# Fitting a helical minibinder to a Shewanella DUF924 protein

How does a small protein hold on to a surface where charged, polar and oily groups lie side by side? Covering the oily groups is rewarding, but every polar group stripped of water needs a new partner. That is the problem posed by a stretch of helices and loops on our target, a DUF924 domain-containing protein from Shewanella.

The target sequence: MEQFLQQWFHHYEKGEGVEAKELSQETLSHWQQLLGGAKSGELEHWQKNPPGRLALILLMGPVAHLLEDEAALALQLKARDLCVSGVDRGFDTQLEPLQRRCFYDPLFYSSKSEDRALLVRLLEGMQSHMATTARPAWSHWYQQASLAN

The starting binder, 94 residues long: GRRRMTKRDLVRLNSMVYGMKPRLSAIIAAADRLGGISEENERELVALLREVAERFKDVAREDIVEVLAKKLGAMAKTEKIKRRVERIIRETVQ

All structures and binding outcomes here are computational estimates, and none has been measured. Each variant is built on the best design so far, called the reference, and compared with it. We begin with the starting binder, for which no reliable placement on the target is predicted. Substitutions always refer to the binder.

## R8Y, Y18L and P22D

What happens when helix 1 takes a tyrosine at 8, a leucine at 18 and an acid at 22? The variant is expected to be a weaker binder. Neither it nor the reference settles into a dependable pose, so contacts cannot tell us why.

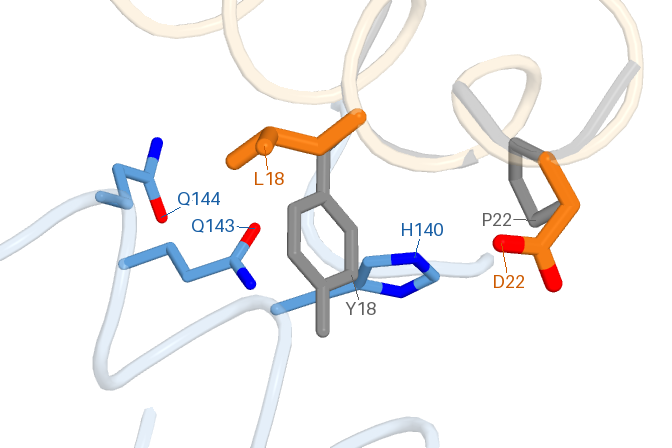
Y18L and P22D near target H140, Q143 and Q144, with the old binder laid onto the new pose; old side chains are gray, new ones orange and target residues blue. Dashes in these pictures mark polar contacts in a single prediction; the text counts only contacts that most of the models share.

## R8Q, S15D and A29R

Does it help to rearrange the charges of helix 1, removing one arginine and adding an aspartate and another arginine? The variant scores below the reference. Its placement stays uncertain, so we cannot point to any charge pairing or clash.

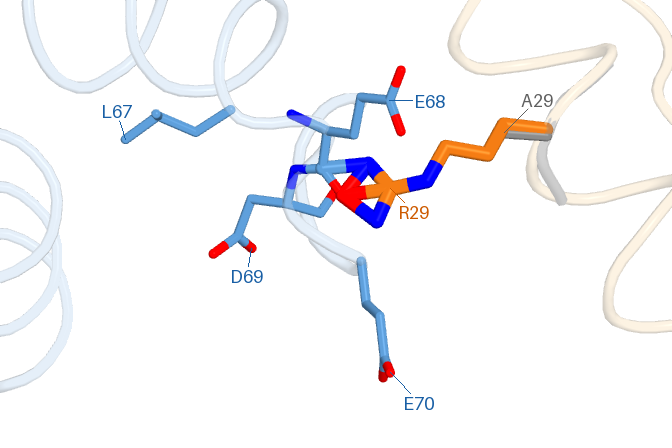
A29R with target L67, E68, D69 and E70, the old binder laid onto the new pose.

## R12K, P22N and A29K

What about two lysines and an asparagine on the same helix? The combination is predicted to be deleterious. Asparagine supplies the backbone NH that proline lacks, yet no defined interface appears.

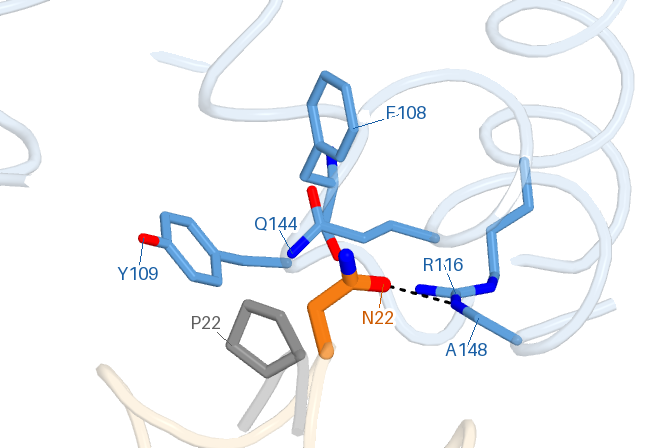
P22N with target F108, Y109, R116, Q144 and A148.

## V11F, P22I and R33P

Suppose we add two bulky hydrophobic groups and move the proline from 22 to 33? We get a weaker predicted binder, still without a clear pose. Proline can disturb a helix, but its effect cannot be separated from the others.

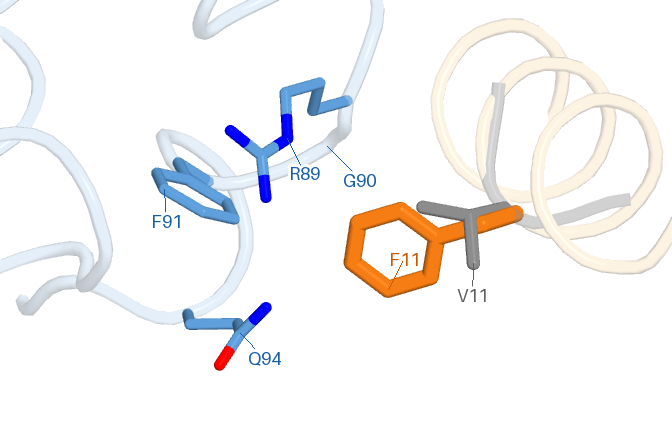
V11F with target R89, G90, F91 and Q94, the old binder laid onto the new pose.

## Y18W, G19D and K21S

How does the middle of helix 1 respond to a larger ring, an added acid and the loss of a lysine? This variant scores below the reference. Tryptophan offers more surface to bury, but no trustworthy contacts show it being used.

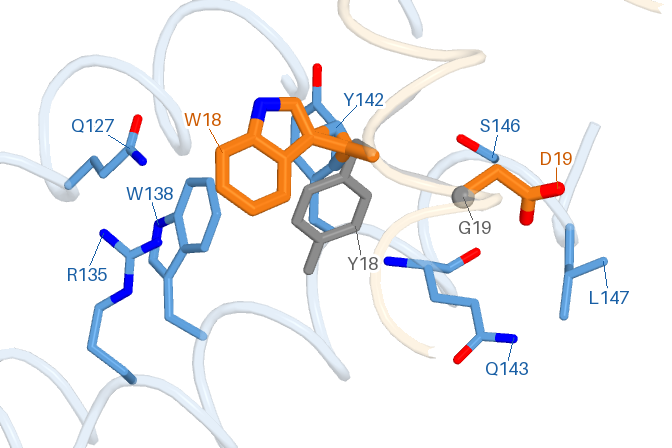
Y18W and G19D with target Q127, R135, W138, Y142, Q143, S146 and L147, the old binder laid onto the new pose.

## R12A, S15P and P22Y

And if we trim R12, put proline at 15 and place an aromatic ring at 22? The set is predicted to be deleterious. The new proline may strain helix 1, though with no settled pose that remains a guess.

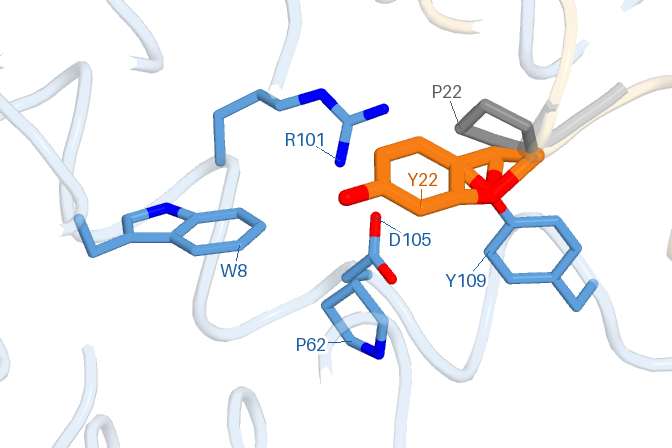
P22Y with target W8, P62, R101, D105 and Y109, the old binder laid onto the new pose.

## K21P and R33F

Can helix 1 trade two basic residues for nonpolar ones? The result is expected to be a weaker binder. Two hydrogen-bonding side chains are gone and consecutive prolines now sit in the helix, but the unresolved interface cannot say which matters.

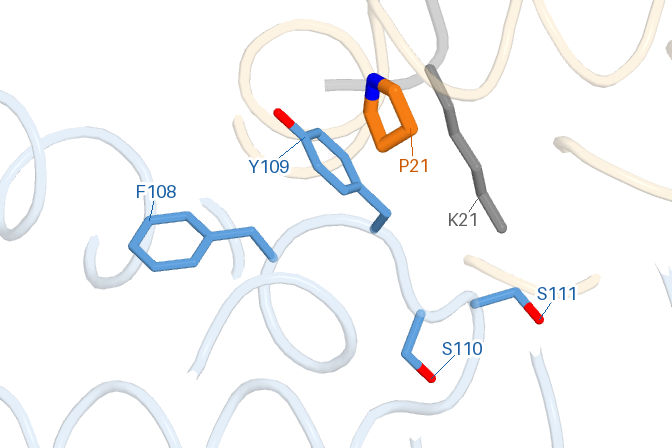
K21P with target F108, Y109, S110 and S111.

## R8K, S15L and Y18L

Would two leucines on one face of helix 1, with lysine at 8, make a useful patch? The variant scores below the reference. Leucine suits a helix, but these leucines find no reliable partner on the target.

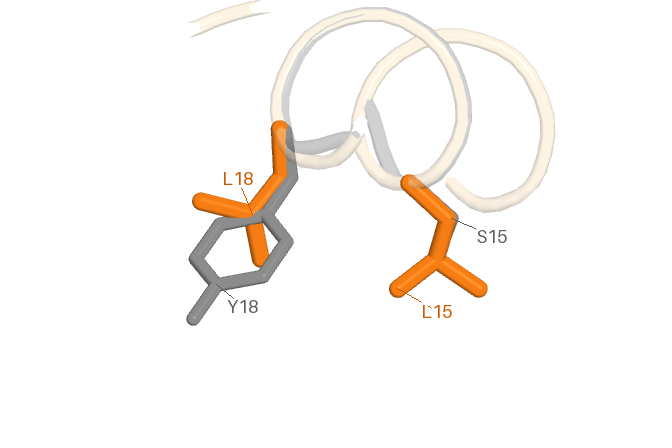
Y18L and S15L, the old binder laid onto the new pose, with no target residue close enough to draw.

## R8K and R33Y

What if two arginines of helix 1 become lysine and tyrosine? The pair is predicted to be deleterious, again with no firm pose to explain it. Both substitutions remove a guanidinium group, which can donate several hydrogen bonds at once.

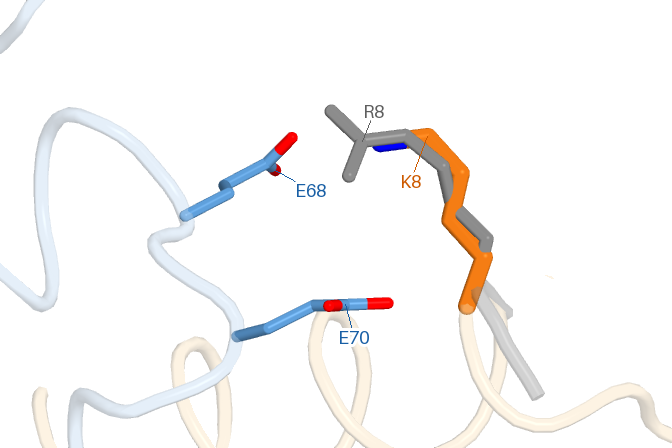
R8K with target E68 and E70.

## N14V, Y18L and G19I

How do three aliphatic side chains fare in the middle of helix 1? Together they are predicted to be roughly neutral. The pose remains undefined, and the starting binder stays the reference.

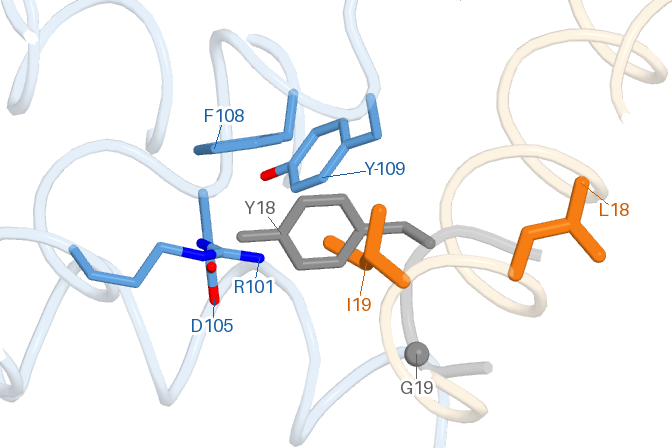
Y18L and G19I with target R101, D105, F108 and Y109, the old binder laid onto the new pose.

## N14V and G19A

Now keep Y18, and pair valine at 14 with alanine at 19: what follows? This variant is expected to be a much stronger binder, and it becomes the reference.

A well-defined pose appears. Binder V14 rests against target L73, a nonpolar partner that plausibly suits valine better than asparagine. A19 has no lasting contact with the target, so any contribution may come from steadying helix 1, since alanine favors helices more than glycine does.

Along the same helix, binder S15 hydrogen-bonds to the backbone of target H65, Y18 lies against target P62, H65 and Y109, and P22 meets target F108. The previous variant also carried V14, so valine alone does not guarantee a gain; positions 18 and 19 appear to matter too.

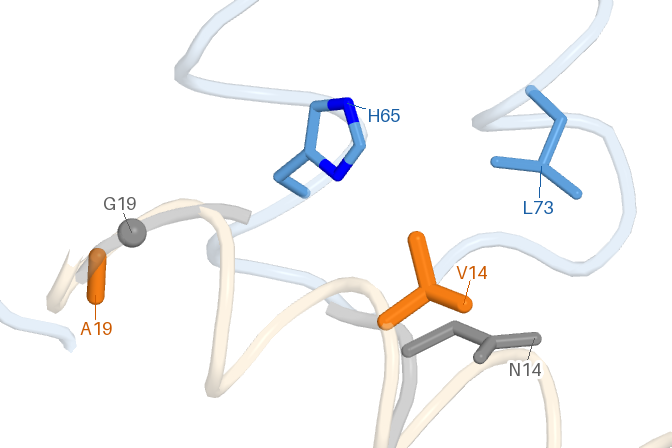
N14V and G19A with target H65 and L73.

## Y18S and P22N

What do small polar residues do in place of these two rings on helix 1? The variant scores far below the reference, and the defined pose is lost. Serine cannot span target P62, H65 and Y109 as tyrosine does, and asparagine offers target F108 a more polar surface than proline. Lost packing is the likely cause, though we cannot apportion it.

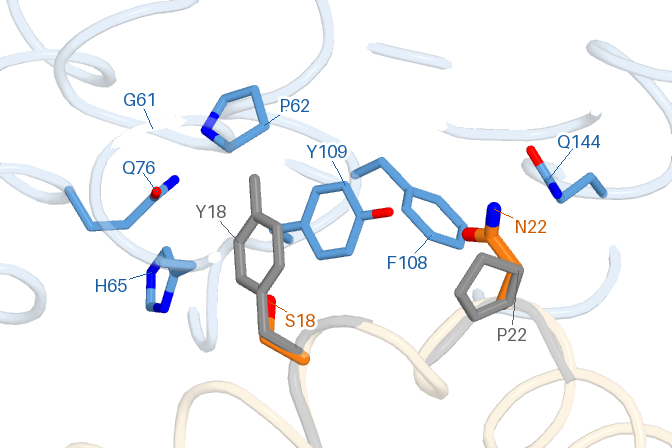
Y18S and P22N with target G61, P62, H65, Q76, F108, Y109 and Q144, the variant laid onto the earlier design's pose.

## S15T, P22L and A29E

Is helix 1 open to threonine at 15, leucine at 22 and glutamate at 29? The set is predicted to be strongly deleterious, leaving no dependable pose.

In the reference, S15 bonds to and lies against target H65, P22 meets target F108, and A29 touches target L147. All three replacements are larger, so crowding is a reasonable inference. Glutamate also brings a charge to a position that faces leucine.

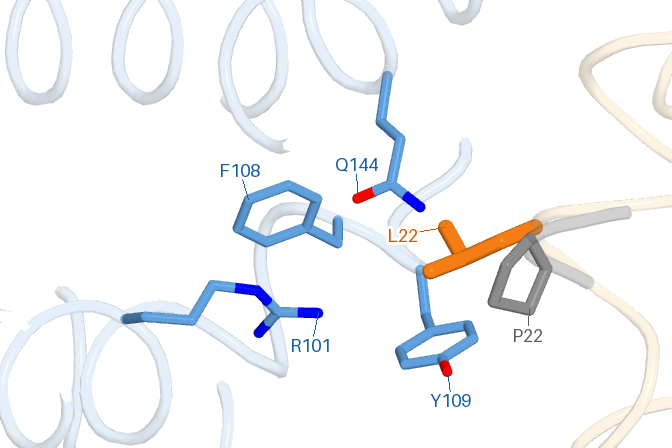
P22L with target R101, F108, Y109 and Q144.

## V11A, S25A and A29G

What comes of shrinking three side chains along helix 1? The variant is expected to be a far stronger binder and takes over as the reference.

Binder V11 lies against target E68 and E70, whereas A11 keeps only E70 in this model. S25 grazes target F108 and A148, while A25 sits snugly on A148, a good match of methyl groups. G29 only brushes target L147, which A29 touches more fully.

Elsewhere, binder S15 stops packing against target H65, but binder K21 and R33 gain hydrogen bonds to the backbones of target S110 and L147, respectively. Smaller residues may let the helix settle where these long side chains can reach, although no single substitution can claim the gain.

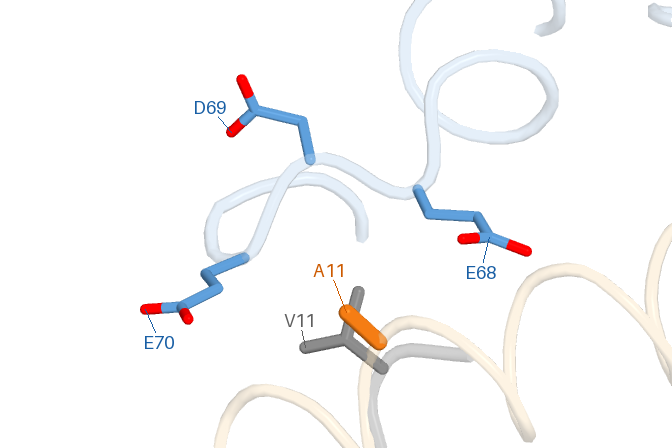
V11A with target E68, D69 and E70.

## R12K, K70E and K71Q

What if we exchange one base for another on helix 1 and replace two lysines on helix 3? The combination is predicted to be beneficial, and all three substitutions are carried forward.

The substituted residues explain little. Binder K12 keeps the packing and salt bridge that R12 makes with target E68. Binder position 70 has no persistent contact before or after, and Q71 skims target L73 just as K71 does. R12K also appeared in an earlier variant that scored below its reference, so it is no sure gain by itself.

The shifts lie elsewhere. Binder K77, in a loop, now rests on target S113 and hydrogen-bonds to the side chain of target N149 instead of its backbone. Binder K21 loses its packing against target F108.

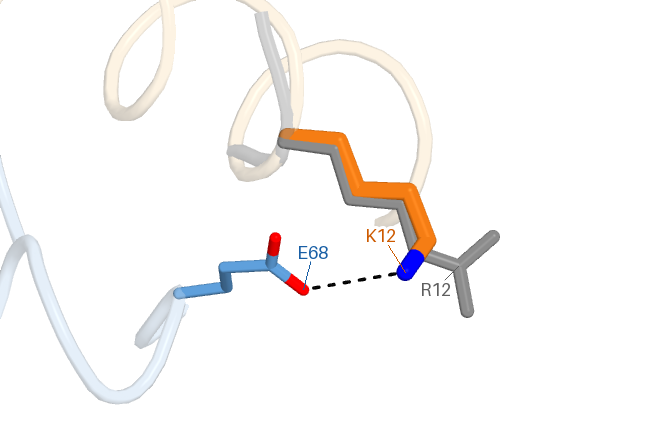
R12K with target E68.

## S15A, Y18L and A74E

How do alanine at 15 and leucine at 18 on helix 1 combine with glutamate at 74 on helix 3? The variant scores far below the reference, which stays in place, and the pose becomes unreliable.

Alanine lacks the hydroxyl with which binder S15 can bond to the backbone of target H65. Leucine lacks the broad ring that Y18 lays across target P62, H65 and Y109. Binder A74 sits against target S111, with its backbone hydrogen-bonded to target R116; glutamate might pair with that arginine, but it may be too large for the spot. Any of the three could be responsible.

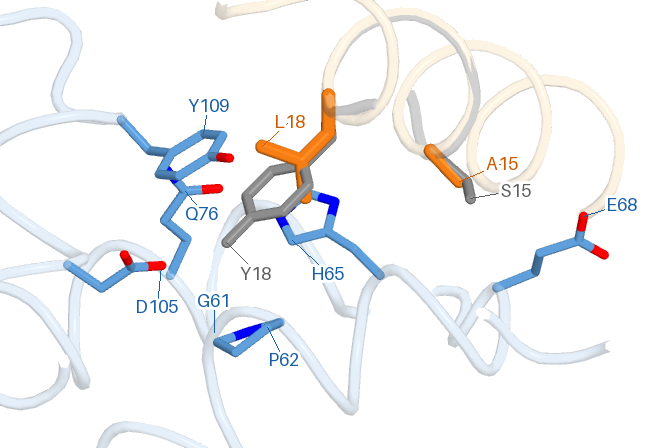
Y18L and S15A with target G61, P62, H65, E68, Q76, D105 and Y109, the variant laid onto the earlier design's pose.

## The resulting design

The best design carries V11A, R12K, N14V, G19A, S25A, A29G, K70E and K71Q. It has a well-defined modelled interface and is expected to be a much stronger binder than the start.

Its sequence: GRRRMTKRDLAKLVSMVYAMKPRLAAIIGAADRLGGISEENERELVALLREVAERFKDVAREDIVEVLAEQLGAMAKTEKIKRRVERIIRETVQ

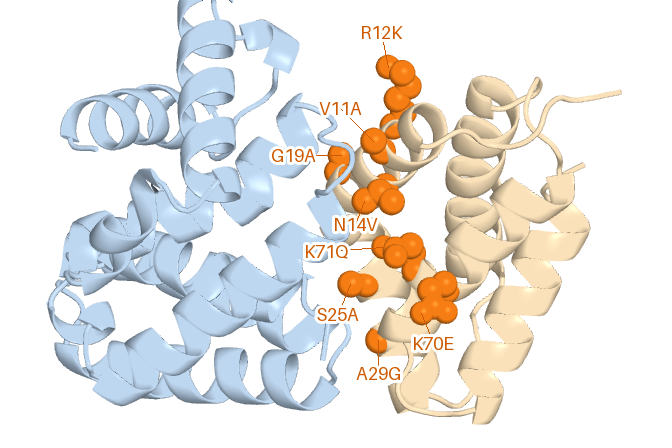
The whole final complex, with the target pale blue, the binder pale orange and side chains that differ from the start as orange spheres.

## What this target wants from a binder

The predictions favor one long helix with a close-fitting, largely nonpolar center. Binder V14 covers target L73, aromatic Y18 spans target P62, H65 and Y109, and compact P22 meets target F108. Small residues are favored at binder 11, beside target E68 and E70, at 25, against target A148, and at 29, near target L147.

Polar groups secure this helix along its length. Binder K7 lies against target E70, and a base at 12 pairs with target E68. Binder S15, K21 and R33 donate hydrogen bonds to the target backbone: S15 at H65, K21 at Y109 and S110, and R33 at S146, L147 and N149. K21 does so despite sitting near the like charge of target R116. Binder A74 and K77 add a second foothold on target S111, S113, R116 and N149.

The predictions argue against replacing binder S15, Y18, K21, P22 or R33, and against large charged residues at 29 or 74. Because substitutions always come in groups here, these preferences are inferences about combinations, and no single position has been tested alone.